Mutating a nanobody against the UPF0102 protein GX429_07605

The starting design is a 124-residue nanobody that rests its CDR2 and CDR3 loops on a largely hydrophobic face of the Bacteroidota UPF0102 protein GX429_07605. Structures and outcomes here are all computed, and every judgement about binding rests on a prediction of the interface, with nothing measured.

Target sequence: MSAHNDIGNEGEERAQAFLREKGYKIRHTNWRTQKFELDIVAEKDGLLIVVEVKTRSTETFEHPKDAVTPKKIRKIVQATQEYILQNNWQGETRFDIISVIPSGQTFNIEHIEDAFLPPIN

Starting nanobody: QVQLQESGGGLVQAGESLRLSCAASGGTSRLIEMGWFRQAPGKEREFVASILVYYDITYAMDFVKGRFTISRDNSKNTLYLQMNSLKPEDTAVYYCAAQTGLSLINLLSTYAYWGQGTQVTVSS

Predicted complex (target, then binder):
Amino acid sequence: MSAHNDIGNEGEERAQAFLREKGYKIRHTNWRTQKFELDIVAEKDGLLIVVEVKTRSTETFEHPKDAVTPKKIRKIVQATQEYILQNNWQGETRFDIISVIPSGQTFNIEHIEDAFLPPIN
Amino acid sequence: QVQLQESGGGLVQAGESLRLSCAASGGTSRLIEMGWFRQAPGKEREFVASILVYYDITYAMDFVKGRFTISRDNSKNTLYLQMNSLKPEDTAVYYCAAQTGLSLINLLSTYAYWGQGTQVTVSS
Repeated sequence: MSAHNDIGNEGEERAQAFLREKGYKIRHTNWRTQKFELDIVAEKDGLLIVVEVKTRSTETFEHPKDAVTPKKIRKIVQATQEYILQNNWQGETRFDIISVIPSGQTFNIEHIEDAFLPPIN
Repeated sequence: QVQLQESGGGLVQAGESLRLSCAASGGTSRLIEMGWFRQAPGKEREFVASILVYYDITYAMDFVKGRFTISRDNSKNTLYLQMNSLKPEDTAVYYCAAQTGLSLINLLSTYAYWGQGTQVTVSS
């Protein structure tokens, strides 16, 4: 594998490290079937936490939550349903977005919890 | 409190169709997931199908896949179960259920709100 096209892979590795530092237990990374894929599946405090990782270059994108289309959300939820069945998960689930943005010699990480559901007011 | 009321059950012959309805009222804006369960005499209640309210994403168990379709009318806060090609083994009391959490499938213990049930009887 060439290292020069691995910005996305580095972003995912940075997201995993961030989650581990915050006390998340990583269950799977890059979980794939013929139909489905999930970037990170983690757990914390009895929740299954499915994380979509967005790695951006120095060119800006709108808010990270806006980069996940309804079609993509549907695919992630469907993949998670399959994951839950295959792995016999017995709790509730949360969907998060982590955005990893290069900034000079470092990265800015934005973690949006409950990114796929509307606020409960 | 959230209240759920099922209707549409009845006696039909094998091969016929029924459409069950579940009217939801009282605090329904916090509902995240709704589903249908069924219980045949002498058997445990079993999950049939569910829908994520916000995204209209559905799941149905293999034993009804292709025959039953879950759907929801958001404007009427009504959940439906369209049951086609009914078989005698589909005979059961059907229950509507709802919750404010996200369990996606298969977890009776996470559904907090339940209807009274509607009887479906399929004769041979």

Numbering runs sequentially along each chain, without an antibody scheme, and all mutations are in the nanobody. In CDR2, L52, Y55, I57 and Y59 lie along a target helix spanning I73 to L85, while Y54 and Y55 reach the target's loop from F116 to P119. In CDR3, L102 pairs its backbone with a target strand at T93, L104 and I105 lean on the helix, and L107 meets the target's loop residue Q90.

1. How does R30S/Y54K/L102F, with a mutation in each CDR, compare with the start? It ranks worse. Beforehand, R30 has no lasting contact, Y54 rests on target P118, and L102 lies against target T93 and F95. The variant cannot be placed reliably, so neither new contacts nor a responsible mutation can be identified.

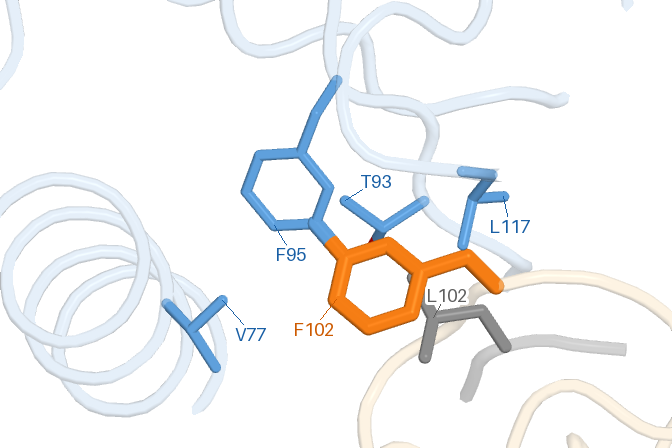
L102F beside target V77, T93, F95 and L117, with the old side chain gray, the new one orange and target residues blue. These views use one predicted model apiece and draw its polar contacts as dashes; the text follows the consensus of the predictions, so the two can differ.

2. What happens with Y55L/L102N/L107G, spanning CDR2 and CDR3? This also ranks worse, and its placement is uncertain. It removes the ring against target I73 and F116, puts an amide where leucine meets target F95, and deletes the side chain touching target Q90. Lost nonpolar contact is a plausible cause, though the mutations cannot be separated.

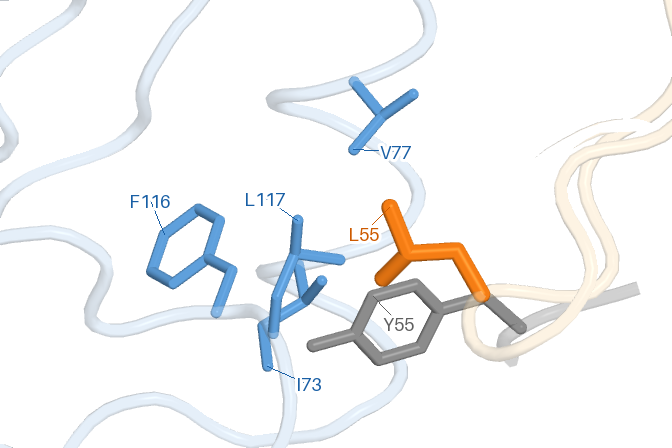
Y55L near target I73, V77, F116 and L117, with the variant overlaid on the earlier pose.

3. What does Y55S do alone in CDR2? The variant ranks worse, with no dependable binding mode. Tyrosine nestles against target I73 and F116 and hydrogen-bonds to the F116 backbone. Serine keeps a hydroxyl but is probably too short to cover that surface.

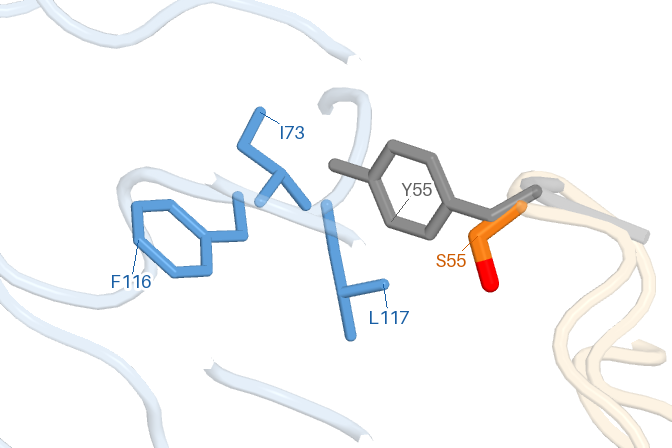
Y55S near target I73, F116 and L117, superimposed on the earlier pose.

4. How does I57Q fare, further along CDR2? It ranks worse than the start, and the model is unsure where it sits. Isoleucine lies against R74 and V77 on the target helix. In this design, a flexible polar side chain seems a poor substitute for that hydrophobic contact.

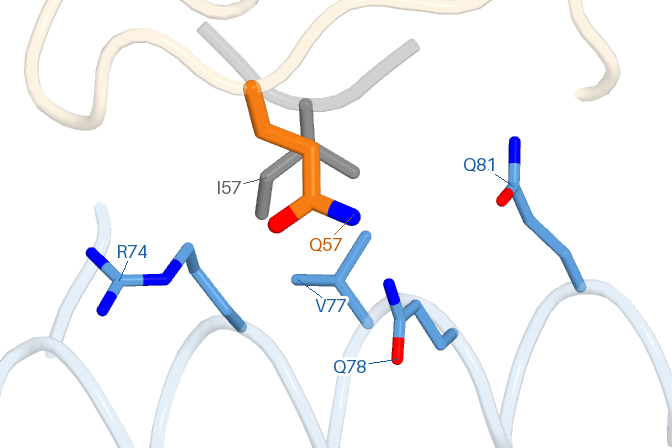
I57Q with target R74, V77, Q78 and Q81.

5. Where does D56W/L104E, in CDR2 and CDR3, land? It ranks worse and has no well-defined placement. D56 only grazes target R74, whereas L104 sits against target T80, Q81 and I84. A partly buried carboxylate could be costly, but so could the added bulk of tryptophan.

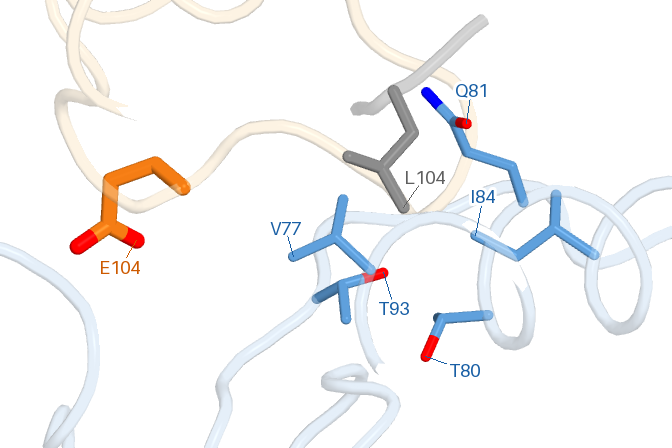
L104E near target T80, Q81 and I84, with the variant laid over the earlier pose.

6. What comes of L102F by itself in CDR3? It ranks far better and becomes the running best. Phenylalanine keeps leucine's backbone pairing with target T93 and its contacts with T93 and F95, then reaches target F116 and L117 as well. Elsewhere, nanobody I32, I105 and L107 gain contacts with target P118, I84 and G91, respectively. The ring probably fills a hydrophobic hollow more completely. The setback in variant 1 therefore seems to involve its companion mutations.

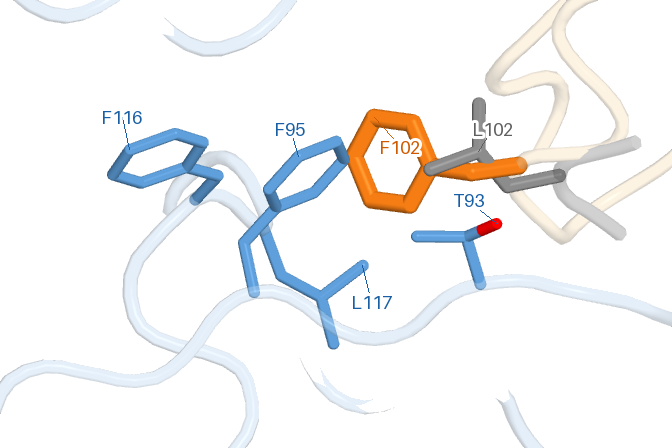
L102F among target T93, F95, F116 and L117.

7. With F102 in place, what is the effect of L52T in CDR2? The result ranks far worse, and no trustworthy arrangement emerges. Leucine touches V77 on the target helix. Threonine is shorter and more polar, so it probably leaves that hydrophobic spot poorly covered.

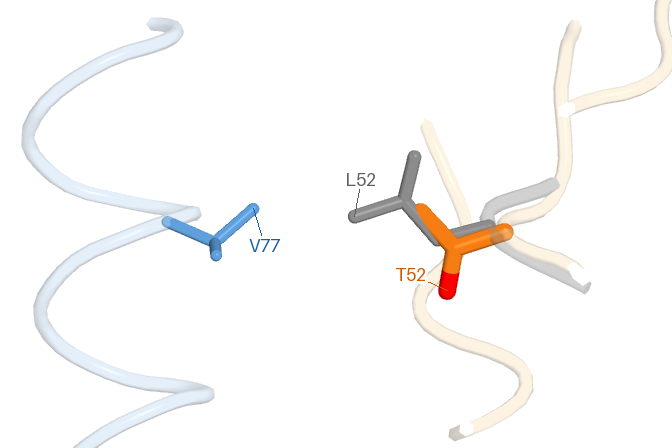
L52T beside target V77, overlaid on the earlier pose.

8. How does E33I/S103R/N106T, in CDR1 and CDR3, compare? It ranks better, and all three mutations are carried forward. Where S103 had no steady partner, R103 lies along target G91 and E92 and makes a hydrogen bond involving backbone with target Q81. Position 33 stays clear of the target, and T106 gives up a faint touch on target L85. The nanobody also shifts: F102 trades target F116 for V77, Q81 and I84, while L104 leaves target T80 and Q81. Arginine's reach may help, but no mutation is tested alone.

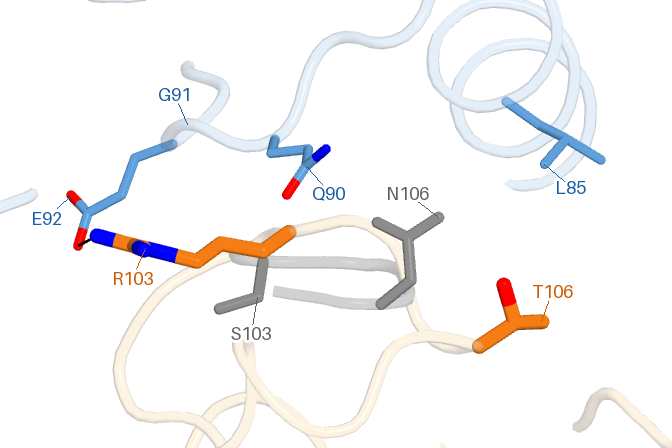
S103R and N106T near target L85, Q90, G91 and E92.

9. What about I57V/L104K, in CDR2 and CDR3? The pair ranks better and joins the running best. V57 retains target R74 and V77 and adds Q78. K104 keeps leucine's contacts with target I84 and L85 and gains a hydrogen bond to target N88. Lysine plausibly suits this edge of the site, its carbon chain covering the helix while its amine reaches a polar partner, although valine may share the credit.

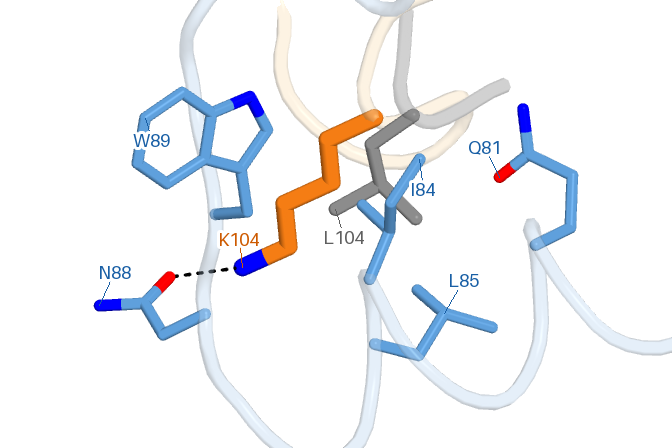
L104K with target Q81, I84, L85, N88 and W89.

10. How does Y54E/F102L/K104N, across both loops, turn out? It ranks far worse. Y54 spanned target L117, P118 and P119, but glutamate only brushes P118. L102 holds target T93 and F95 while losing the helix and L117. N104 keeps target I84 without L85 or the bond to N88. Each position covers less surface, and the losses may add up.

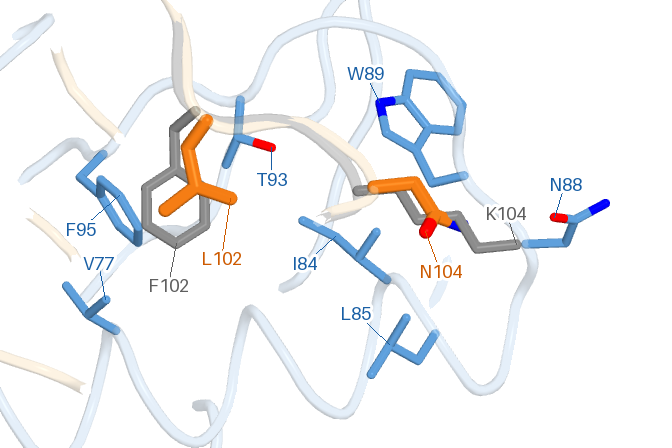
F102L and K104N near target V77, I84, L85, N88, T93 and F95.

11. What does Y54K/G101A/A112D, in CDR2 and CDR3, bring? It ranks about the same, so the running best stands. K54 exchanges tyrosine's contacts with target L117, P118 and P119 for a hydrogen bond to the target's F116 backbone. A101 settles against target E92, which glycine hardly reached, and position 112 remains out of contact. Gains and losses may cancel, but a ring at 54 appears dispensable in this combination.

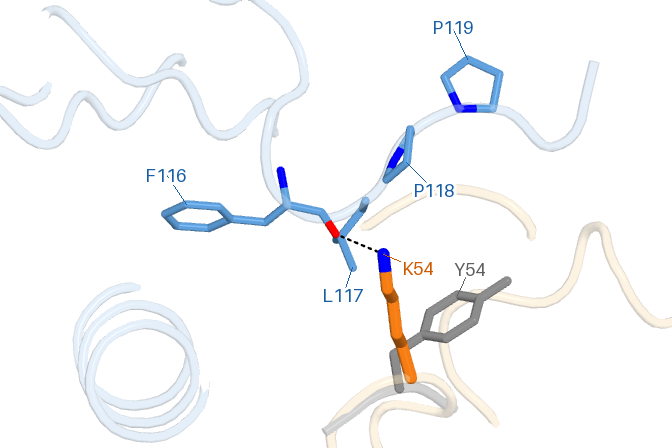
Y54K beside target F116, L117, P118 and P119.

12. What if F102L is made alone? The variant ranks worse. Leucine preserves the strand pairing and contact with target T93 and F95, but misses target V77, T80, Q81, I84 and L117. Nanobody R103 and I105 also lose target Q81, while K104 picks up target Q90. This supports the idea that the ring bridges helix and strand. The drop is smaller than in variant 10, suggesting that Y54E, K104N or both cost something there.

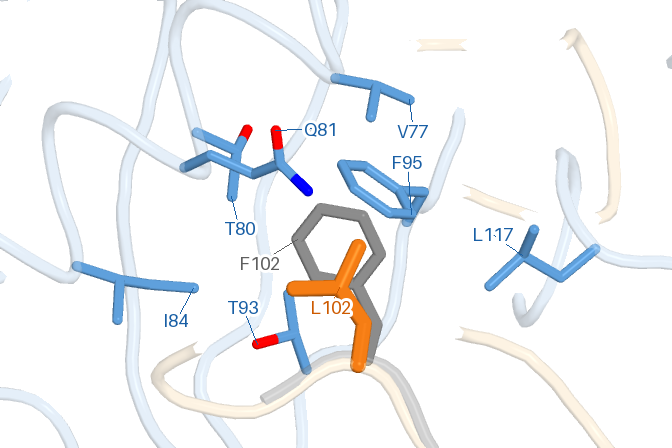
F102L among target V77, T80, Q81, I84, T93, F95 and L117.

13. How does G101N/F102Q/L107F, all in CDR3, perform? It ranks far worse, and the nanobody moves. Of the ring's contacts, Q102 retains only target L117. N101 hydrogen-bonds to target E92, and F107 meets target L85 instead of Q90. Nanobody R103 takes over the pairing with target T93 and forms a salt bridge with target D114, but also approaches the like charge of target R94. The new polar contacts apparently cannot make up for the vacated hollow.

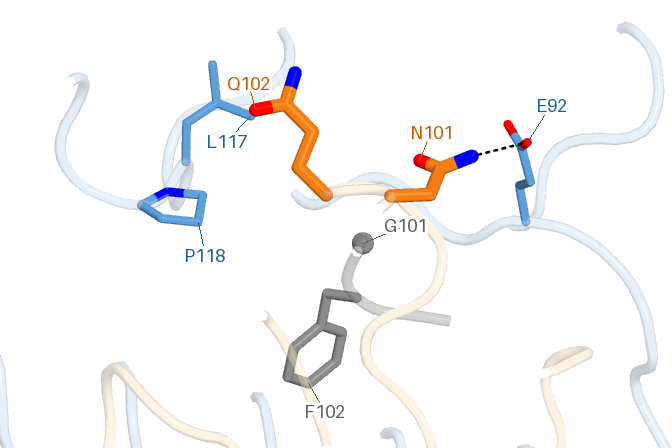
F102Q and G101N near target E92, L117 and P118, with the old binder overlaid on the new pose.

14. Does V57Q in CDR2 change anything? The ranking is essentially level, and valine stays. Glutamine keeps target V77 but lets go of R74 and Q78. The same residue hurt in variant 4, so perhaps the remodelled CDR3 now makes this contact less important.

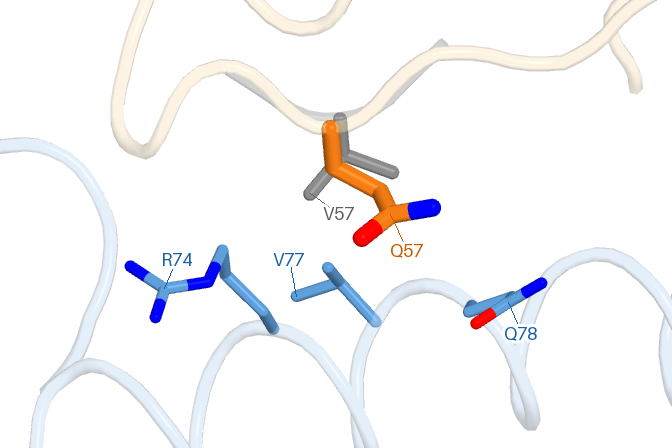
V57Q beside target R74, V77 and Q78.

15. What follows from Y55T/F102W, in CDR2 and CDR3? This pair ranks far worse and cannot be positioned with confidence. Threonine removes the ring lying against target I73, R74, F116 and P119, echoing Y55S. Tryptophan may also overfill the space between the target's helix and strand, but its separate effect is unknown.

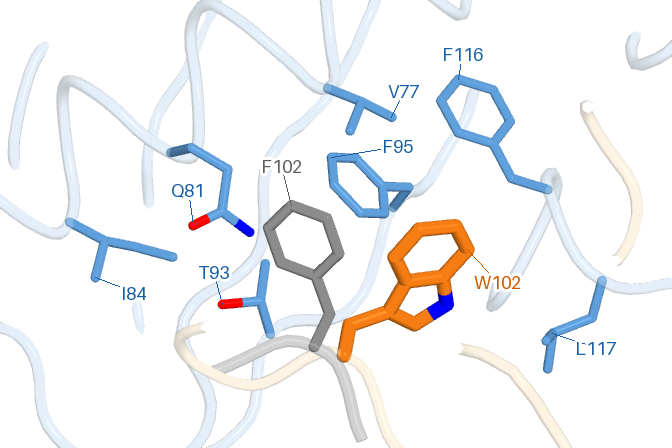
F102W among target V77, Q81, I84, T93, F95, F116 and L117.

16. How does Y55W in CDR2 measure up? It ranks about even, and tyrosine is retained. Tryptophan keeps target I73 and F116 and swaps target R74 and P119 for V77 and L117, without the hydrogen bond to F116. Small gains and losses appear elsewhere, including F102 releasing target L117. A large aromatic surface seems to matter more here than the hydroxyl.

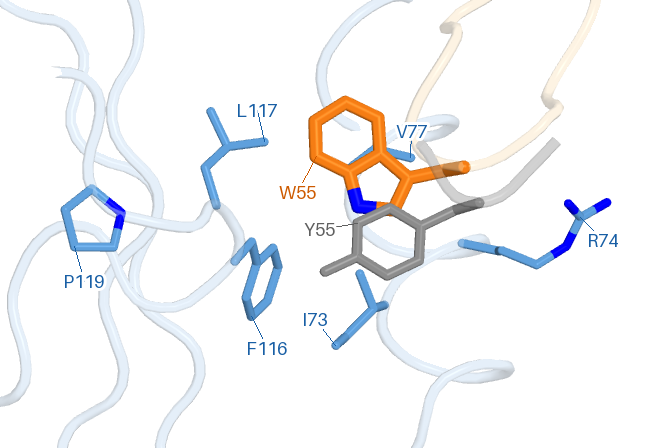
Y55W with target I73, R74, V77, F116, L117 and P119.

17. What is the result of T100R/I105P/L107A in CDR3? It ranks worse and is set aside. Position 100 has no stable contact either way, P105 keeps target Q81 and adds L85, and A107 scarcely reaches target Q90, where leucine rested. Nanobody R103 loses its bond with target Q81. The shorter side chain or proline's backbone constraint could be responsible, but the mixed contact changes do not settle it.

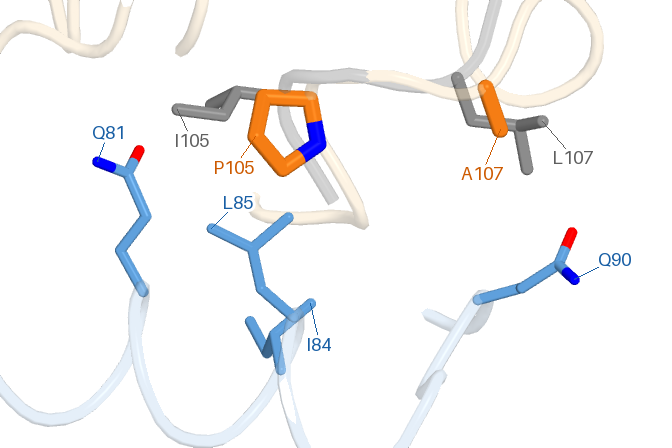
I105P and L107A near target Q81, I84, L85 and Q90.

The best design overall is variant 9, carrying E33I/I57V/L102F/S103R/L104K/N106T. It ranks far better than the start, and its predicted interface is confident.

Final nanobody: QVQLQESGGGLVQAGESLRLSCAASGGTSRLIIMGWFRQAPGKEREFVASILVYYDVTYAMDFVKGRFTISRDNSKNTLYLQMNSLKPEDTAVYYCAAQTGFRKITLLSTYAYWGQGTQVTVSS

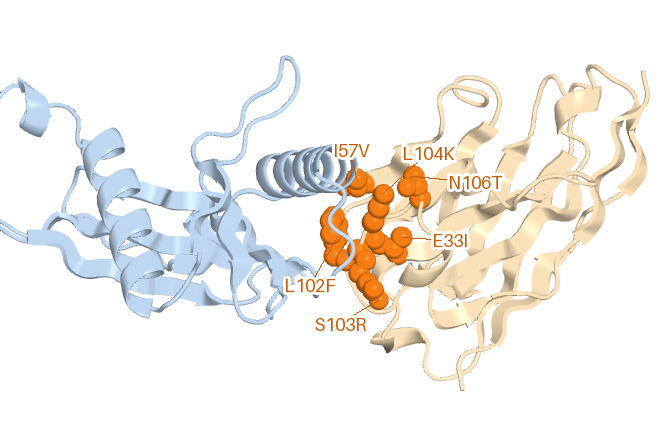
The final complex, with the target pale blue, the nanobody pale orange and side chains that differ from the start as orange spheres.

For this target, the predictions favor a hydrophobic center with polar contacts around it. The clearest preference is phenylalanine at nanobody position 102, filling the space between target V77, I84, F95 and L117 while its backbone pairs with target T93. In CDR2, they favor leucine at 52 against target V77, and tyrosine or tryptophan at 55 against target I73 and F116.

At the edge, long side chains with polar tips appear suitable: nanobody R103 along target G91 and E92, and K104 across target I84 and L85 toward N88. Both arrive with other mutations, so that evidence is less direct. Positions 54 and 57 look more forgiving once the rest of the interface is in place.

The predictions argue against small polar residues at 52 or 55 and against shrinking the ring at 102. Variants with a polar residue at 102, glutamate or asparagine at 104, or a trimmed side chain at 107 also rank worse, though those mutations are seen only in combination.